The binder covers a largely hydrophobic surface of an SCP2 sterol-binding domain-containing protein from Anaerolinea sp., where helices meet strands and lysines dot the edges. Every structure and outcome here was computed, not measured.

Target: MQEPEKNRITQILLQAFQPEKAGAIKAVIQVELSGMNGGNYYLRIENGHLEGGEGRVEKPHLTLVSDMQTLMDILQKKSDPMNAFFQGRLQVKG

Starting binder: SELTPRERELVAEIRRLFRRLKRRIPEFRDRIAELERRFDELSLEEAKEAARLFQIAAAFFPDDPEDPYNEGLLLILVAAVLAPQ

Backbone model:
Amino acid sequence: MQEPEKNRITQILLQAFQPEKAGAIKAVIQVELSGMNGGNYYLRIENGHLEGGEGRVEKPHLTLVSDMQTLMDILQKKSDPMNAFFQGRLQVKG
Amino acid sequence: SELTPRERELVAEIRRLFRRLKRRIPEFRDRIAELERRFDELSLEEAKEAARLFQIAAAFFPDDPEDPYNEGLLLILVAAVLAPQ
Repeated sequence: MQEPEKNRITQILLQAFQPEKAGAIKAVIQVELSGMNGGNYYLRIENGHLEGGEGRVEKPHLTLVSDMQTLMDILQKKSDPMNAFFQGRLQVKG
Repeated sequence: SELTPRERELVAEIRRLFRRLKRRIPEFRDRIAELERRFDELSLEEAKEAARLFQIAAAFFPDDPEDPYNEGLLLILVAAVLAPQ
């Protein structure tokens, strides 16, 4: 079954983004999702714009590594991010 | 060079975040304190990157003292500066 939830992470982050708080930052965030319907996605911030895409980028400023369900639960405020982080279910790299 | 005034403000906010979360989350206090110690040892360039990461993270998860959920996310995202590549 083709499900739109492949882009749910990106969609949630696009909707949460507040351009006025980003200033003039230019950044690339890599999201690496394991598990069913996982994949590699990126977010690009430039001059108050946020774009999303598929694939790996070279030298992102921030990389999030998680299975899909863990990150979805965190973004939907269904799971405690500190537990996930210290248990190793969510990893971050700069 | 030095931290800009804005970078100084952001680093100060990160330090306040570490202090608040250590008090609020006793089960992770020692782990948070270790991250804080490593944060205090950052070079100038690493401190600038931490301020940048905090600004990026705050664009998605605004700091709200009445909602510690976003504070945890902010700390986690800034902690990326401490991770080896």

The first variant combined L53H and A58K in the binder's third helix, where Leu53 lay against target Leu62 and Ala58 grazed target Lys21. It ranked higher and became the running best. His53 kept the Leu62 contact and hydrogen-bonded to the backbone of target His61, a plausible source of the gain, since Lys58 still only grazed Lys21.

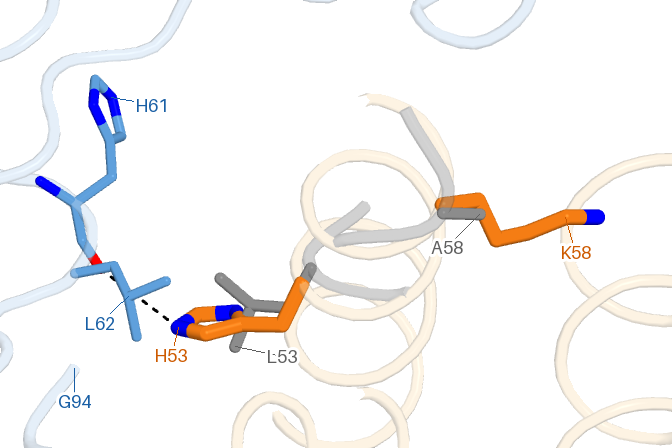
L53H and A58K near target His61, Leu62 and Gly94, with old side chains gray, new ones orange and target residues blue. Here and below, any dashes link polar atoms that lie close in one sampled model; the text counts only contacts that most of the models share.

Next came F28V and R31H. The binder's loop residue Phe28 touched target Met82, Asn83 and Phe86, while its second-helix Arg31 leaned on Phe86 and hydrogen-bonded to that residue's backbone. The pair was predicted to be harmful. Both replacements touched only Phe86, without the hydrogen bond, suggesting they were too short.

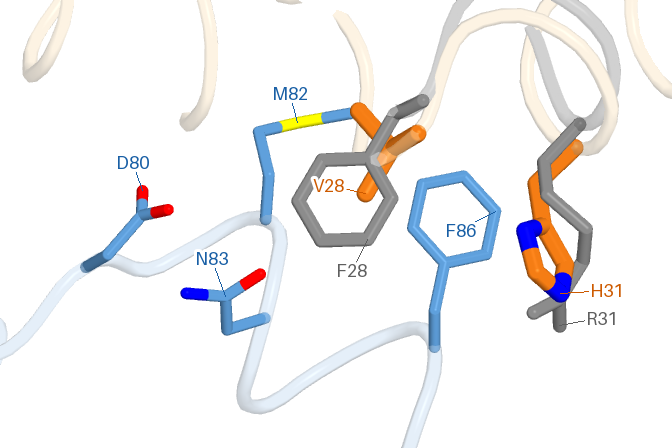
F28V and R31H beside target Asp80, Met82, Asn83 and Phe86.

R31Q was paired with I76M in the fourth helix, where binder Ile76 nestled among target Pro81, Met82, Phe85, Leu90 and Val92. This variant ranked far lower. Gln31 lacked the backbone bond, and Met76 lost Met82 and Val92. Flexible methionine may fill this hollow less snugly than branched isoleucine.

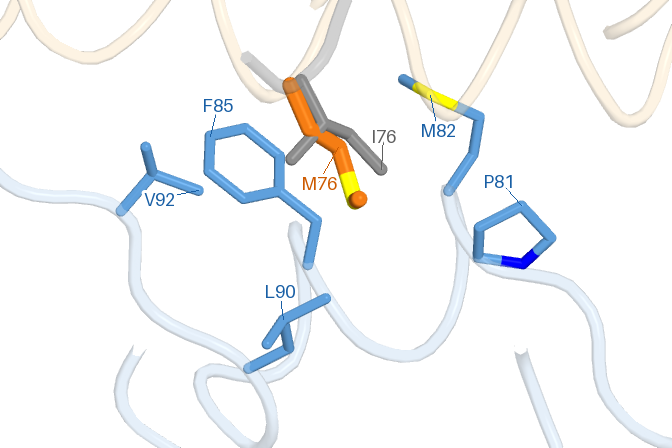
I76M among target Pro81, Met82, Phe85, Leu90 and Val92.

K58R and F61Y altered the binder's lightly engaged Lys58 and its third-helix Phe61, which rested on target Leu13 and Leu75. By the model, the result was much less likely to bind. Arg58 stayed peripheral, and Tyr61 merely brushed target Gln18 and Leu75. A hydroxyl probably suits the greasy leucine site poorly.

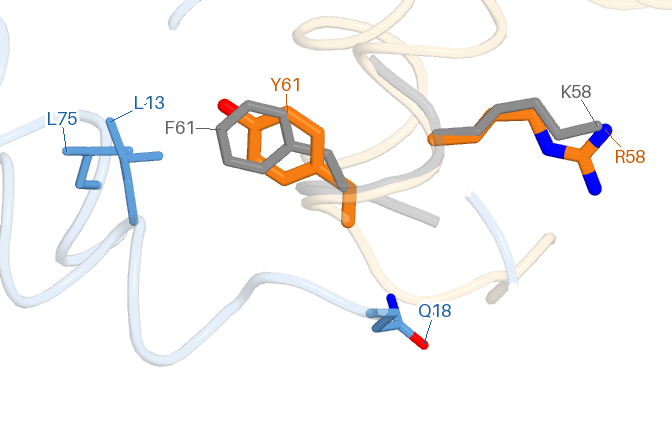
F61Y and K58R near target Leu13, Gln18 and Leu75.

F61W came with Y69R. In the binder's fourth helix, Tyr69 touched target Lys77 and Pro81 and hydrogen-bonded to the backbones of Ile74 and Ser79. The combination was computed to be strongly unfavorable. Trp61 made a backbone hydrogen bond to target Gln18 but lost Leu13. Arg69 gave up the tyrosine's bonds and brought positive charge near Lys77, where repulsion is likely.

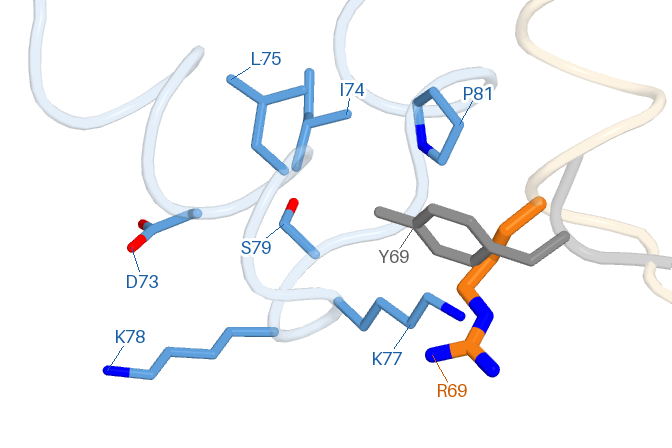
Y69R beside target Ile74, Lys77, Ser79 and Pro81.

F28V returned with R52G. The binder's third-helix Arg52 lay on target His61, hydrogen-bonding to it and to the backbone of Lys26. The variant ranked lower. Val28 again reached only Phe86, and Gly52, a poor helix former, made no lasting contact. Either loss could be responsible.

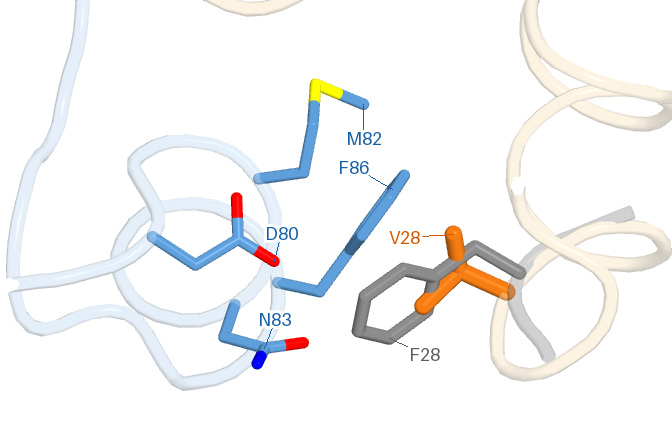
F28V beside target Asp80, Met82, Asn83 and Phe86.

R52L was combined with L73D, replacing a fourth-helix binder leucine that touched target Ile74 and Pro81. The model made this variant less likely to bind. Leu52 met target Ile25 and His61 without hydrogen bonds, while Asp73 traded Ile74 for a salt bridge to Lys77. That bridge apparently could not offset the losses.

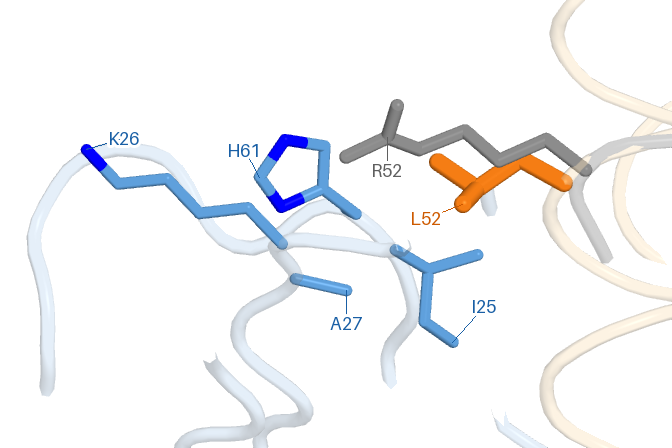
R52L near target Ile25, Lys26, Ala27 and His61.

R31F and Y69Q replaced two binder residues that hydrogen-bonded to the target's backbone. They were computed to be unfavorable, and those bonds disappeared. Gln69 retained target Lys77 and Pro81. Phe31 spread across target Met82, Phe85 and Phe86, but binder Ile32 and Leu35 lost Phe86, so the ring may have displaced useful neighbors.

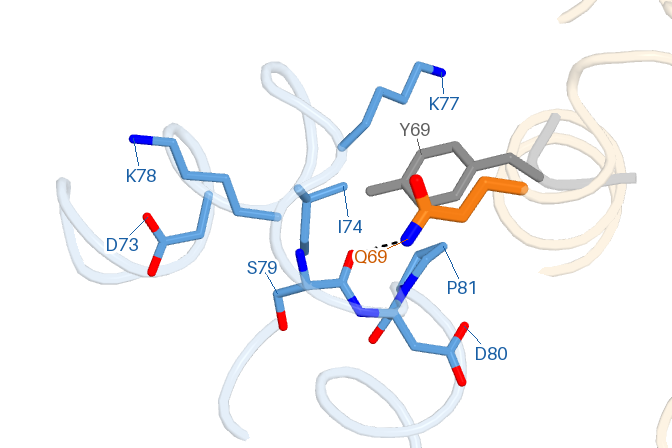
Y69Q near target Ile74, Lys77, Ser79 and Pro81.

Y69L accompanied D67E, at a binder loop aspartate salt-bridged to target Lys77. The pair was predicted to be harmless, and the running best stayed. Glu67 preserved the bridge, and Leu69 lay against target Lys77, Asp80 and Pro81. The tyrosine's hydrogen bonds therefore seemed dispensable.

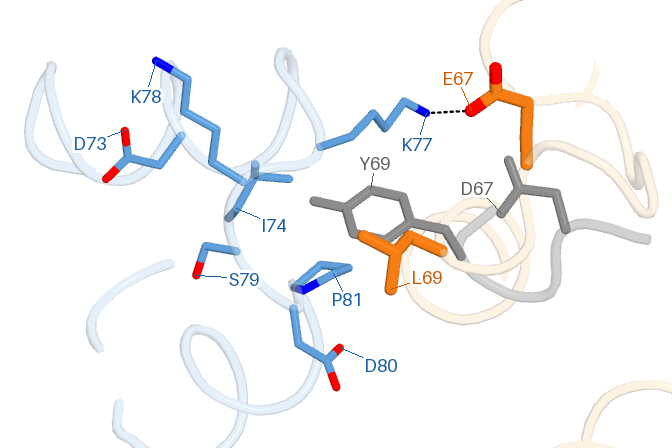
Y69L and D67E near target Lys77, Asp80 and Pro81.

I56L and G72L followed. The binder's third-helix Ile56 touched target Ile25, Ala27 and Ile29, and its fourth-helix Gly72 skimmed Met82. The variant ranked lower. Leu56 added target Ile45 and Leu72 met Pro81 and Met82, but contacts with target Leu13, Phe86 and Leu90 were lost elsewhere. Extra bulk may have shifted the fit.

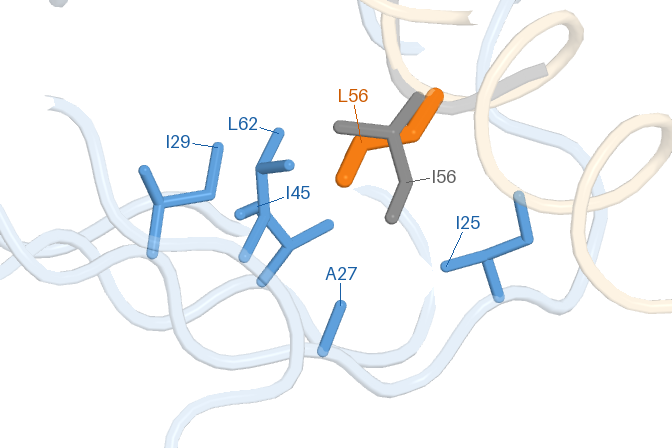
I56L among target Ile25, Ala27, Ile29, Ile45 and Leu62.

H53F removed the binder histidine bonded to target His61, while A80T enlarged a fourth-helix alanine facing target Val92 and Lys93. Together they were predicted to be harmful. Both new side chains touched target Leu62, but Phe53 lacked the hydrogen bond and binder Ile76 lost Val92. Missing polarity or crowding could explain it.

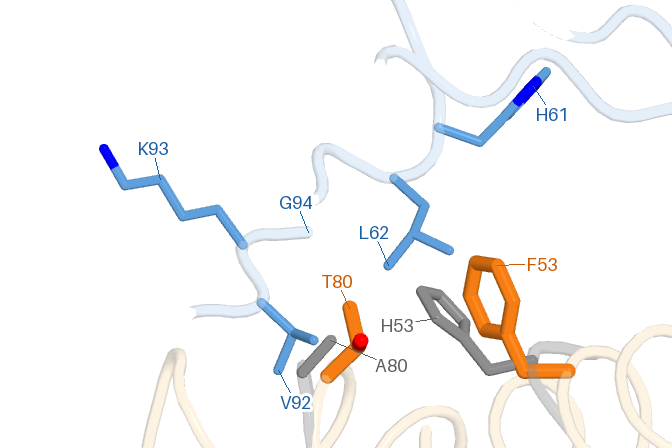
A80T and H53F near target His61, Leu62, Val92, Lys93 and Gly94.

A59L came with F61P. The binder's third-helix Ala59 sat against target Phe17, Lys21 and Ala22, sharing a backbone hydrogen bond with Gln18. Binding became less likely, by the model. Leu59 added target Ile25 and Ile45, but Pro61 abandoned both leucines for Gln18. As with tyrosine and tryptophan, losing Leu13 may have mattered.

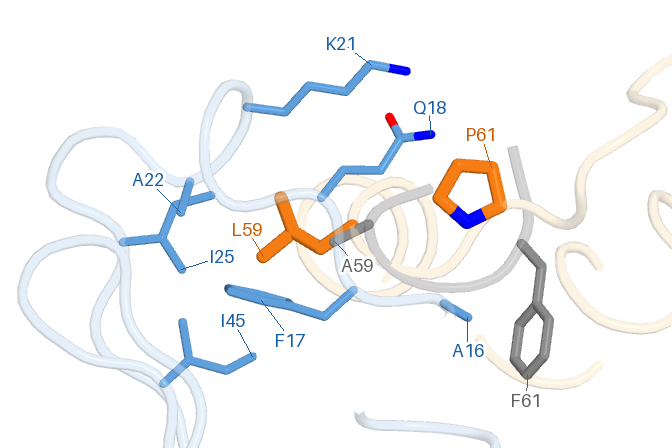
A59L and F61P near target Phe17, Gln18, Lys21, Ala22, Ile25 and Ile45.

P62G and L77F changed a binder loop proline resting on target Lys21 and a fourth-helix leucine that scarcely reached target Leu62, Leu64 and Val92. This was computed to be favorable, and both were carried forward. Phe77 settled against Leu62 and Leu64, probably filling spare hydrophobic space. Gly62 made little contact, though it may have relaxed the loop.

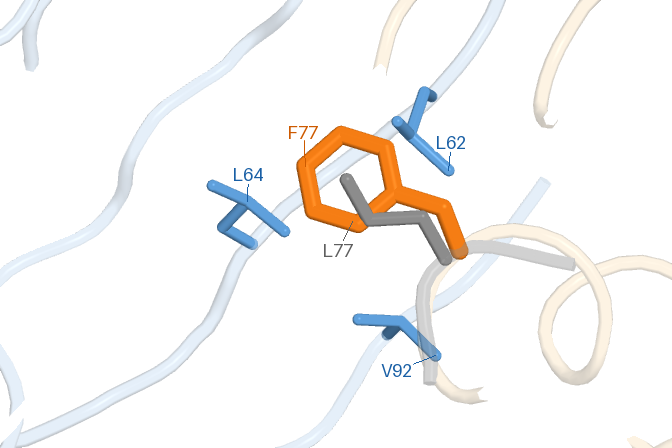
L77F beside target Leu62, Leu64 and Val92.

On that background, F28Y was joined by F60L. The binder's third-helix Phe60 sat among target Leu13, Phe17, Ile29, Ile45 and Leu50. The ranking hardly moved, and neither change was kept. Tyr28 hydrogen-bonded to target Asn83 but lost Met82, while Leu60 retained only Ile45 and Leu50. The contacts do not readily explain this tolerance.

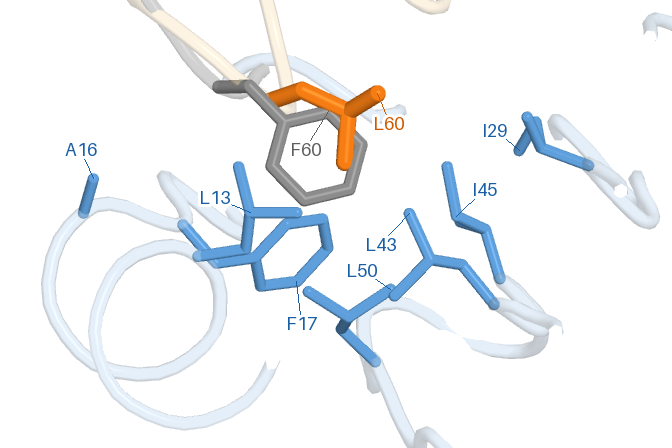
F60L among target Leu13, Phe17, Ile29, Ile45 and Leu50.

I56L, at a binder position now touching target Ala27, Ile29 and Ile45, returned with L75F, at a fourth-helix leucine on target Met82. The predicted effect was neutral, leaving the running best in place. Leu56 exchanged Ala27 for Ile25, and Phe75 added target Phe85 and Phe86. Leucine thus seemed acceptable at 56, casting suspicion on G72L earlier.

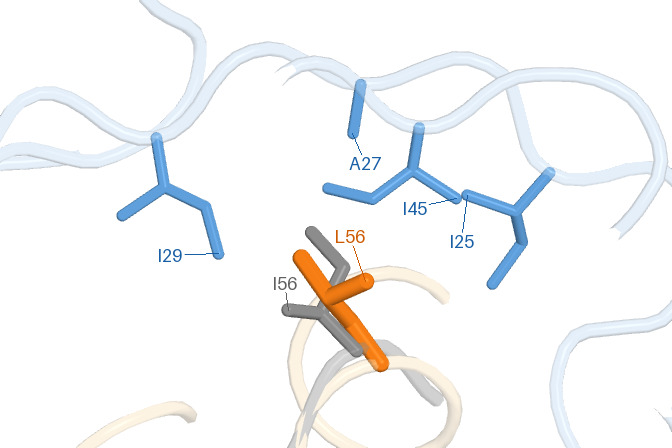
I56L among target Ile25, Ala27, Ile29 and Ile45.

Y69H and A83I altered binder Tyr69, by now only resting on target Lys77 and Pro81, and the loop residue Ala83, which had no stable contact. The variant ranked higher and became the running best. His69 also touched target Ile74 and hydrogen-bonded to its backbone, while Ile83 reached target Phe85. A compact polar ring and added hydrophobic cover could both have helped.

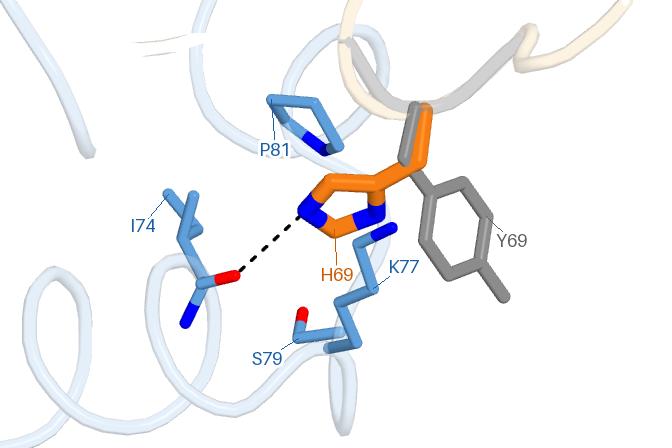
Y69H beside target Ile74, Lys77, Ser79 and Pro81.

F60I and D63M replaced binder Phe60, which now also touched target Leu43, and a loop aspartate salt-bridged to target Lys21. They were predicted to be harmful. Ile60 lost target Phe17 and Leu50, and Met63 offered Lys21 only a backbone hydrogen bond. Since leucine had been tolerated at 60, the lost charge or isoleucine's branching may be responsible.

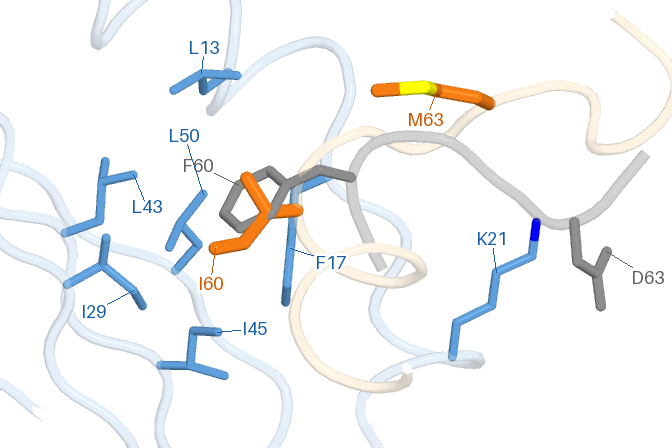
F60I and D63M near target Leu13, Phe17, Lys21, Ile29 and Leu50.

The best design carried L53H, A58K, P62G, Y69H, L77F and A83I. It ranked far higher than the start, with a confidently predicted interface.

Final binder: SELTPRERELVAEIRRLFRRLKRRIPEFRDRIAELERRFDELSLEEAKEAARHFQIAKAFFGDDPEDPHNEGLLLIFVAAVLIPQ

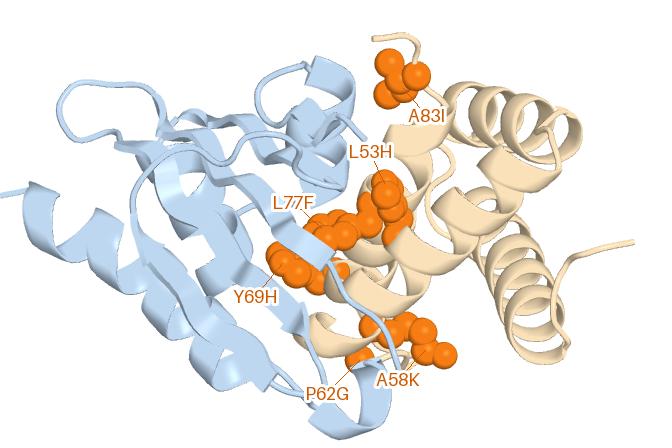
The final complex, with the target pale blue, the binder pale orange and side chains that differ from the start as orange spheres.

With changes always made in pairs, individual credit remains uncertain, but the predictions favor a well-fitted hydrophobic center. That means binder Phe61 on target Leu13 and Leu75, Phe60 or perhaps leucine in the pocket around target Ile45, and isoleucine or leucine at binder 56. They also favor binder Ile76 against target Met82 and Val92, Phe77 on target Leu62 and Leu64, an aromatic at binder 28 near target Phe86, and Ile83 on target Phe85.

Around that center, they favor keeping binder Arg31 on target Phe86, Arg52 and His53 beside target His61, and His69 by target Ile74, with acids at binder 63 and 67 facing target Lys21 and Lys77. They argue against positive charge beside target Lys77, replacing binder Phe61, shortening binder Phe28 or Arg52, and adding bulk that costs neighboring contacts.